# A nanobody against ribosomal protein uL22

The binder covers a largely helical surface of uL22, a large ribosomal subunit protein from Actinomycetota. Two helices and their adjoining loops present a hydrophobic patch bordered by polar and charged side chains. The binder is a nanobody (VHH) of 114 residues. All structures and binding effects described here come from computation, not from measurement.

Target sequence: MAEQDTDERIRVKAVAKYVRISPYKARQIADLIRGKDLEEARYITAFSPTSAARVVGKVLESAVANAENNNGLRADDLVVVNCYVDEGPTLKRWRPRALGRATRIRKRTSHITVIVGEREEAKEKGRRGRGRRSVRKRKG

Starting nanobody: QVQLVETGGGLVQPGGSLRLSCTASGFTGRINAATWYRQAPGKQRELVAVILGGDNKTNYTDSVRGRFTISRDNTKNMVYLQMNSLKPEDTAVYYCNVGSVSSWGQGTQVTVSS

Here is the predicted structure of the unmutated complex.
């Protein structure tokens, strides 16, 4: 009944698979941006001082580009609807050691998903700021 | 439902110190990441500091670097902001945000004035 149903809202995702970042470190960033407006999510990923933040930020920008280019959505109207990290396969490598030995190293990987969609208010529209486009100069 | 509560603000003279605290009432998980924001009158809310769990990696906006220290206590699910050498420009309402919590608390007012 009272229903701006989420079924009608466009949600757009991007996924980066096999990222060589531990799931724990990626989830720290995912948790910070989940539910945030796009502008704030961008700020968080740029501000956070880890390689995981840079990677999550790239996935975020891919989701935004998909939303803009493929679905006609405006970046100003986007929020991070969800962001989550699945554990990917652990990559196993050998590190050469002295005396002909080798040591096994394990590199964890992640699959990072960012989903963006329109804010409910933006879909309702009424871009009430439109009348402010004109520059009303005031001496100051 | 999780509620964020910020405390520790107040009126202080330039050069003074305050320690802000943040609790996440109703939160049952671990705080793996946390942030402090501030909003001065007439300005946008700005990110002041971030702390990322385990390794306690931090970052600060340039205007507070060297003066503010973000920290957390996982045994109490508390996040702190130690503010030293306060300046009038630090006057703002300060807000915390933690992990997956999408709501904002009421914030705590910090006023630095002669």
């Amino acid at each position: 009944m009272a229903e701006q149903d989420t079924d009608e809202r466009i949600r757009v995702k991007a996924v980066a698979k096999y990222v060589r970042i531990s799931p724990y470190k990626a989830r720290q960033i995912a948790d910070l941006i989940r539910g945030k407006d796009l502008e704030e999510a961008r700020y968080i990923t740029a501000f956070s001082p880890t390689s995981a933040a840079r990677v999550v930020g790239k996935v975020l920008e891919s989701a935004v580009a998909n939303a803009e280019n493929n679905n006609g959505l405006r970046a100003d109207d986007l929020v991070v609807v969800n962001c989550y990290v699945d554990e990917g396969p652990t990559l196993k490598r050998w590190r050469p050691r002295a005396l002909g030995r080798a040591t096994r190293i394990r590199k964890r990987t992640s699959h990072i998903t960012v989903i963006v969609g329109e804010r409910e208010e933006a879909k309702e529209k009424g871009r009430r700021g439109r009348g402010r486009r004109s520059v009303r100069k005031r001496k100051g | 439902q999780v509620q964020l509560v910020e405390t520790g603000g107040g009126l202080v003279q330039p050069g003074g110190s305050l320690r802000l605290s943040c609790t996440a009432s109703g939160f049952t998980g671990r705080i793996n990441a946390a942030t402090w924001y501030r909003q001065a009158p007439g300005k946008q809310r700005e990110l002041v500091a971030v702390i990322l769990g385990g390794d306690n990696k931090t970052n600060y906006t340039d205007s507070v670097r060297g003066r503010f220290t973000i920290s957390r206590d996982n045994t109490k699910n508390m996040v702190y902001l130690q503010m030293n050498s306060l300046k009038p420009e630090d006057t703002a309402v300060y807000y915390c945000n933690v992990g997956s919590v999408s709501s904002w608390g009421q914030g705590t007012q910090v006023t630095v004035s002669s």

Numbering runs sequentially along each chain and follows no antibody scheme. At the start, the nanobody's CDR1 lies against target Q28 and L32, while CDR2 reaches from target Y24 to F47 and P49. Framework Y37 and L47 meet target E40, Y43, I44 and F47, and CDR3 forms hydrogen bonds to target R34 and K36.

Each round applies one or more swaps to the template, meaning the best design so far. Swaps always refer to nanobody residues.

## CDR2 and the flanking loops

Round 1 combines L52Y in CDR2 with G99Y and S100Y in CDR3. L52 rests against target Q28 and I29, G99 grazes target D31 and L32, and S100 hydrogen-bonds to target R34. With these swaps, the binder is predicted to bind far less tightly, and the template stays. No reliable binding pose emerges. Three large rings may be more than the interface can accommodate, but none can be blamed individually.

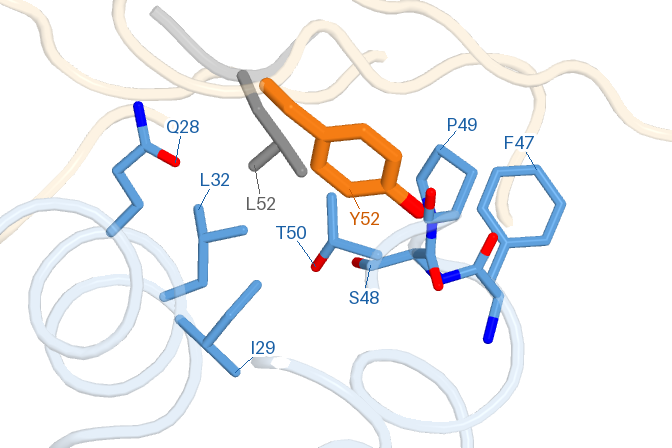
L52Y overlaid on the template's pose near target Q28, I29 and P49, with the old side chain in gray, the new one in orange and target residues in blue. The close-ups each come from a single predicted structure, whose polar contacts are dashed; some don't hold up in repeat predictions, and the text doesn't count them.

Round 2 makes V50I and L52M in CDR2, where V50 lies against target F47 and L52 against target Q28 and I29. Relative to the template, the pair gives a better predicted binder, which becomes the new template. I50 keeps F47 and adds target S48, while M52 gives up I29 and contacts target Q28, P49 and T50. The backbone of nanobody G53 gains a hydrogen bond to Q28, and nanobody K57 settles against P49, although G54 loses its backbone bond to target Y24. The slightly longer hydrophobic side chains probably fit the target's S48–T50 loop more closely.

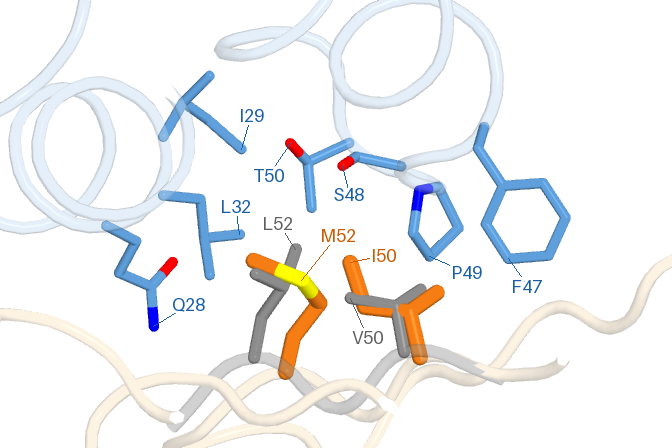
L52M and V50I beside target Q28, F47, S48, P49 and T50.

Round 3 introduces N32D in CDR1 with K57R and N59V in CDR2. N32 contacts target Q28 and forms a backbone hydrogen bond with it, and K57 lies on target P49. N59 touches P49 and hydrogen-bonds to the backbone of target F47. Applied to this binder, the set is predicted to be strongly detrimental, so it is dropped. The nanobody adopts a different pose, with R57 forming salt bridges to target D37 and E39, V59 meeting target I44, and D32 only brushing target Y43. The new charge pairs apparently do not compensate for the original contacts.

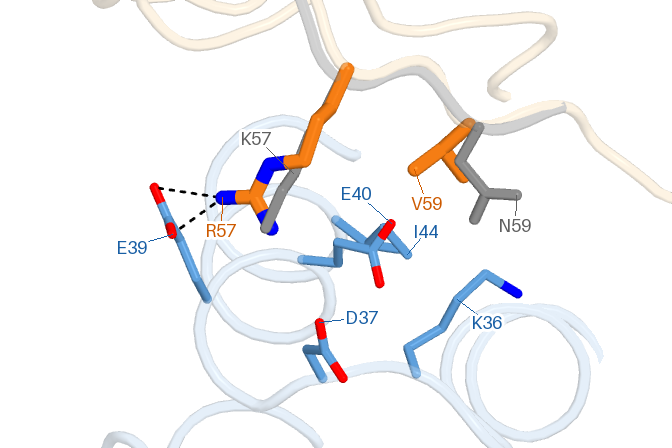
N59V and K57R near target D37, E39 and I44, with the old binder overlaid on the new pose.

## The CDR2 turn at target Q28

Round 4 tests G53T alone, at the glycine whose backbone hydrogen-bonds to target Q28. Following this swap, modelled binding is much weaker, and the template is unchanged. T53 loses the bond and makes only marginal contact with target Y24 and Q28. Glycine allows backbone angles that a branched residue resists, so threonine may distort the turn in this sequence context.

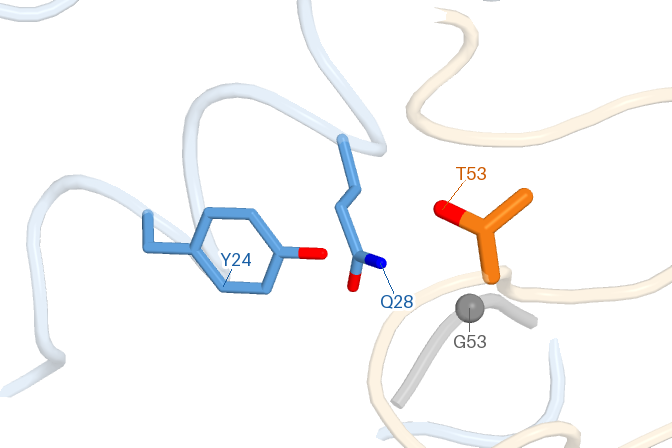
G53T next to target Y24 and Q28.

Round 5 pairs G53T with G54M, replacing both the glycine bonded to target Q28 and its neighbour, which skims target Y24. With both applied, binding is presumably reduced, and neither is kept. M54 lies against Q28, but T53 again lacks the backbone bond. The predicted loss is smaller than with G53T alone, suggesting that a side chain at position 54 offers partial compensation.

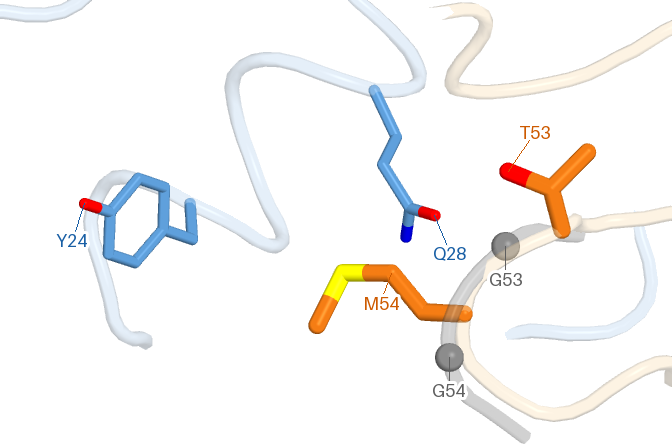
G54M and G53T beside target Y24 and Q28.

## Contacts around target L32 and F47

Round 6 brings together A33V in CDR1, M52K and G99I. A33 sits against target L32, M52 spans target Q28, P49 and T50, and G99 lightly touches target D31 and L32. Adding these swaps should make binding much weaker, so the template stands. The variant has no dependable pose. Crowding around L32 is one possible cause, and placing a lysine charge near target K25 is another.

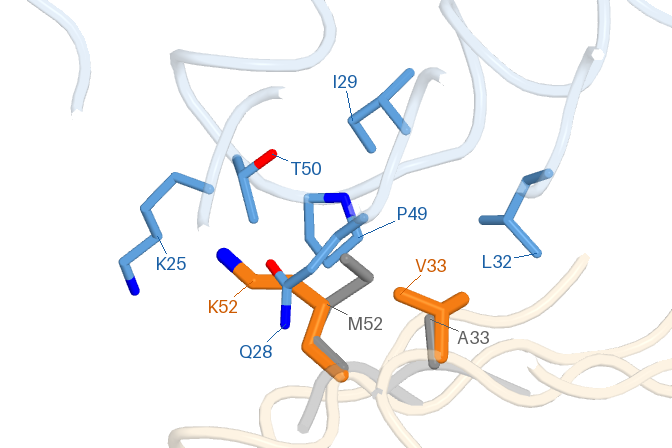
M52K and A33V overlaid on the template's pose near target K25, Q28, L32 and P49.

Round 7 makes three CDR2 swaps, I50M, G53R and D55E. I50 contacts target F47 and S48, G53 supplies its backbone bond to target Q28, and D55 has no consistent partner. With these swaps, the binder appears in the model to bind far less tightly, and they are discarded. The complex is too uncertain to yield contacts that would explain the loss.

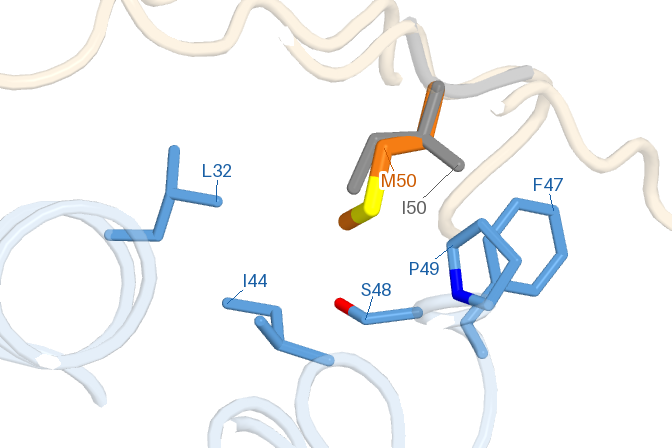
I50M among target L32, I44, F47 and S48.

Round 8 revisits two of those positions with I50Y and G53A, starting from the same contacts with target F47, S48 and Q28. Relative to the template, the pair makes a far poorer predicted binder and is not retained. Again, no pose can be assigned with confidence. Tyrosine may be too bulky beside F47, though the change to the turn could also be responsible.

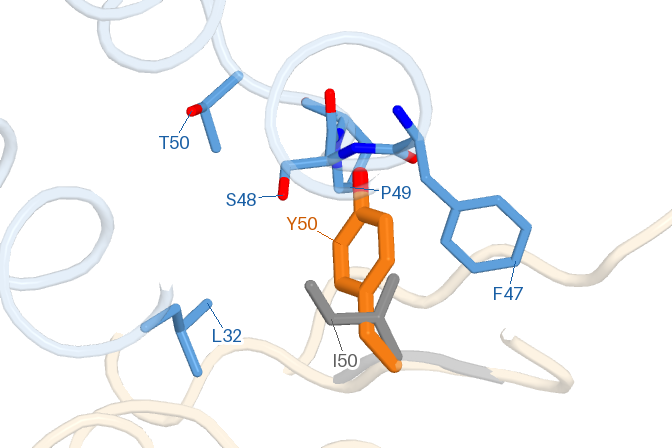
I50Y overlaid on the template's pose near target L32, F47 and S48.

## CDR2 between target Q28 and P49

Round 9 couples G53T with T58A. G53 hydrogen-bonds to target Q28 through its backbone, and T58 has only a glancing contact with target P49. Applied to this binder, the pair is predicted to be detrimental, leaving the template in place. T53 lacks the bond to Q28, A58 remains at the edge of P49, and nanobody T61 gains contact with target F47. That added packing may explain why the loss is milder than with G53T alone.

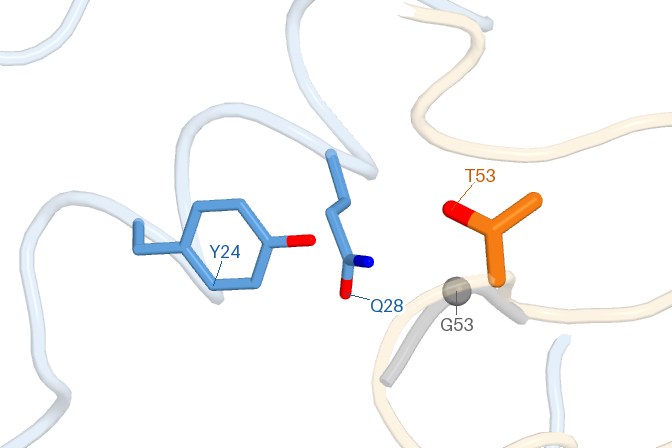
G53T alongside target Y24 and Q28.

Round 10 changes three consecutive residues through M52H, G53T and G54V. M52 lies against target Q28, P49 and T50, G53 bonds to Q28, and G54 just reaches target Y24. Following these swaps, the binder is predicted to bind more strongly, and it becomes the template.

H52 keeps the methionine's partners, adds target I29 and hydrogen-bonds to target S48. T53 and V54 both form backbone hydrogen bonds to Q28, and V54 also rests against it. Elsewhere on the nanobody, K57 shifts from P49 to T50, S100 gains a bond to the backbone of target D31, and N32 loses its backbone bond to Q28. Histidine plausibly suits this partly polar site because its ring can both pack and hydrogen-bond. G53T appears in three earlier, unfavorable variants, so its effect seems to depend on its neighbours, and the gain belongs to the trio as a whole.

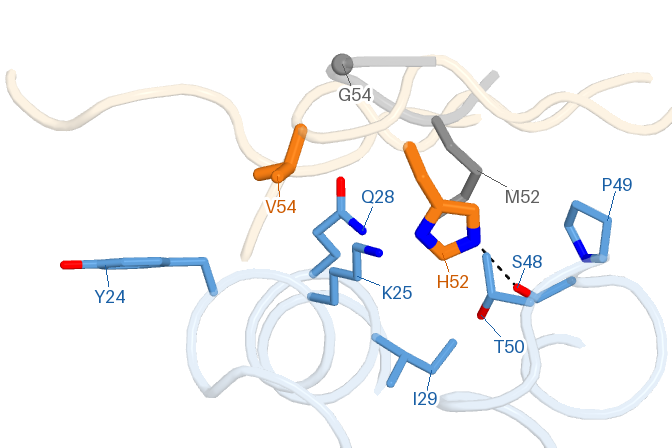
M52H and G54V near target Q28, I29, S48, P49 and T50.

Round 11 makes D55E and N59Y. D55 now hydrogen-bonds to target Q28, while N59 bonds to the backbone of target F47 and touches P49. With the pair applied, binding is presumably much reduced, and the template is retained. E55 contacts target K25, Q28 and T50, and Y59 hydrogen-bonds to target Y43 and lies against F47. Nanobody R45 gains a salt bridge to target E40, and K57 bonds to the backbone of P49. However, the bond to the F47 backbone disappears, and framework L47 loses its backbone bond to Y43 and its packing against target I44 and F47. The new contacts may therefore come at the cost of the hydrophobic center.

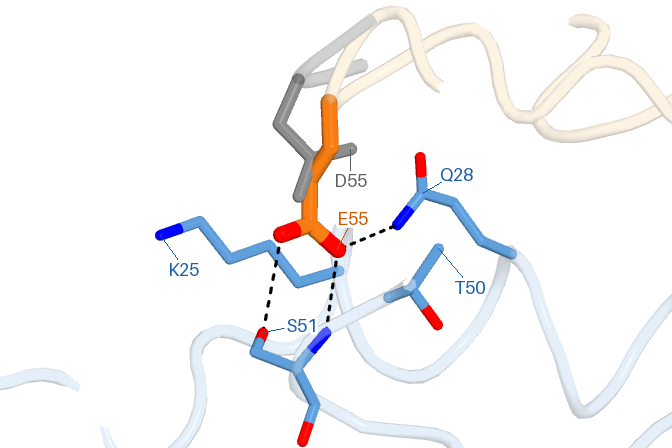
D55E beside target K25, Q28 and T50.

## CDR3 and the edges of the interface

Round 12 tests S100K alone. This CDR3 serine hydrogen-bonds to target R34 and to the backbone of target D31. Adding the swap should make binding tighter, and the variant becomes the template. K100 gives up R34, forms a backbone-to-backbone hydrogen bond with D31 and lies against that residue. The longer side chain probably improves packing. Its positive charge may also suit the aspartate, although no salt bridge is seen.

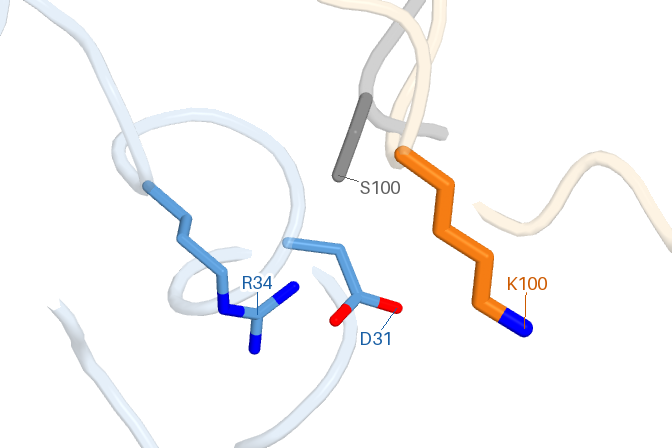
S100K next to target D31 and R34.

Round 13 combines N59H with V101L in CDR3. N59 holds the backbone of target F47 and contacts P49, whereas V101 scarcely meets target K36. With these swaps, the binder is expected to bind far less tightly, so both are rejected. No trustworthy pose results. Histidine may be unable to reproduce the asparagine's hydrogen-bond geometry, but the two effects cannot be separated.

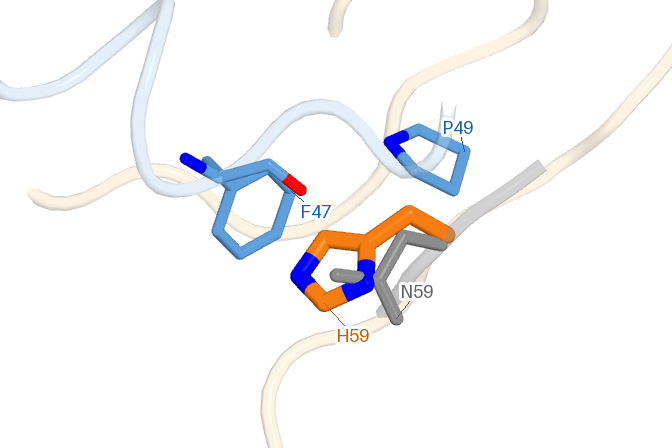
N59H overlaid on the template's pose beside target F47 and P49.

Round 14 introduces N97P and K100H in CDR3, where N97 hydrogen-bonds to target K36 and K100 engages target D31. Relative to the template, the pair yields a much poorer predicted binder and is set aside. The model cannot place this variant reliably. Proline lacks the amide side chain that bonds to K36, and it may also distort the base of the loop.

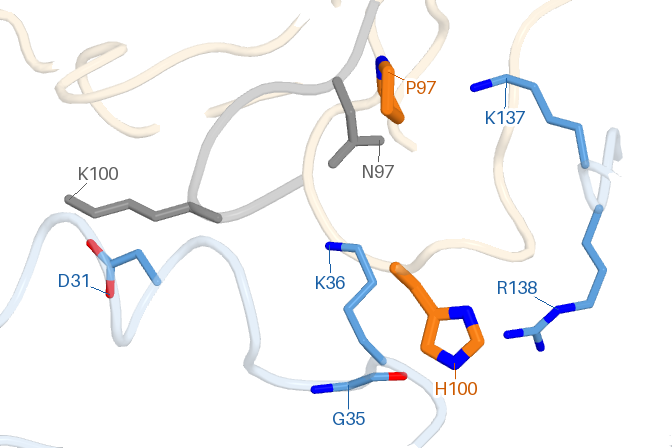
K100H and N97P overlaid on the template's pose near target D31, G35 and K36.

Round 15 makes N59L and G99L. N59 bonds to the backbone of target F47 and touches P49, and G99 sits at the margin of target D31 and L32. Applied to this binder, the two leucines are predicted to be highly detrimental, and the template holds. No well-defined pose is found. Leucine resembles asparagine in size but has no side-chain hydrogen-bond donor, and it may crowd the target at position 99.

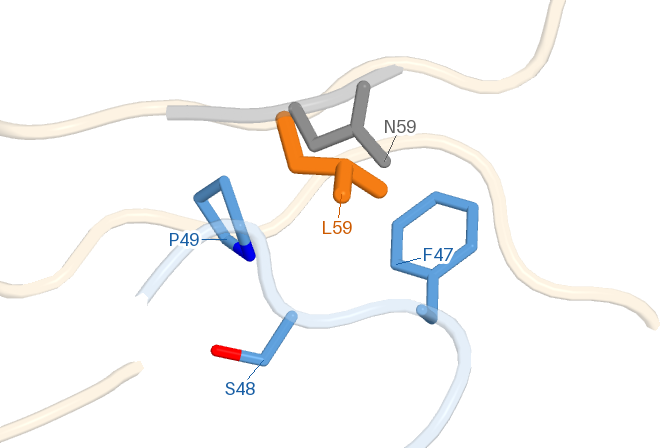
N59L overlaid on the template's pose near target F47, S48 and P49.

Round 16 combines A33N, V54L and G99K. A33 contacts target Q28 and L32, V54 packs against and bonds to Q28, and G99 grazes target D31 and L32. Following these swaps, computed binding is far weaker, and none is carried forward. The pose is again unresolved. All three side chains grow, and two become polar beside L32, which may disrupt a close hydrophobic fit.

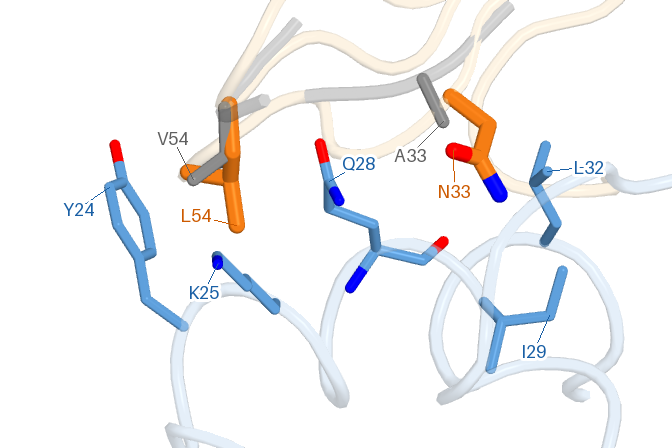
V54L and A33N overlaid on the template's pose near target Q28, I29 and L32.

## The complete interface

The best design is the round 12 variant, carrying V50I, L52H, G53T, G54V and S100K relative to the start. It is predicted to bind far better than the starting nanobody, and its interface is modelled with confidence.

Final nanobody: QVQLVETGGGLVQPGGSLRLSCTASGFTGRINAATWYRQAPGKQRELVAIIHTVDNKTNYTDSVRGRFTISRDNTKNMVYLQMNSLKPEDTAVYYCNVGKVSSWGQGTQVTVSS

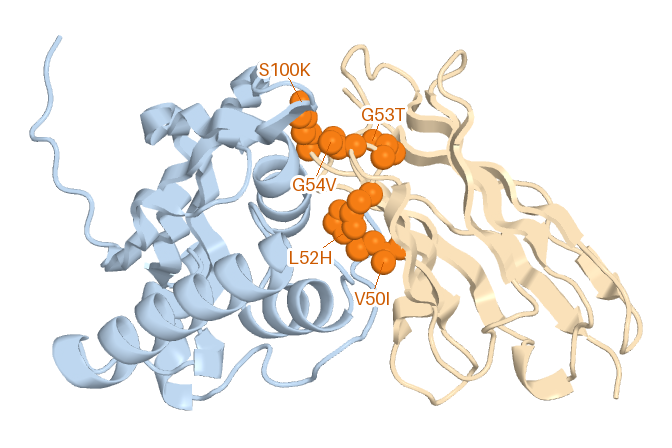
The whole final complex, with the target in pale blue, the binder in pale orange and side chains that differ from the start as orange spheres.

The predictions favor a hydrophobic center, with nanobody L47 and I50 covering target Y43, I44 and F47, and the small A33 and T35 against target L32. In CDR2, they favor a residue at position 52 that both packs and hydrogen-bonds, as histidine does at target S48. They also favor a turn that presents its backbone to target Q28, achieved here by T53 and V54 together with H52.

At the rim, lysine is preferred to serine at nanobody position 100, beside target D31. The best design also keeps N59 bonded to the backbone of target F47, N97 bonded to target K36, and Y37 and R45 paired with target E40.

The predictions disfavor G53T on its own and new contacts gained at the expense of the L47 packing. Every variant that replaces N59, enlarges A33 or G99, or puts methionine or tyrosine at position 50 also has much weaker predicted binding. Those swaps always occur alongside others, so they mark positions to treat cautiously without establishing individual causes.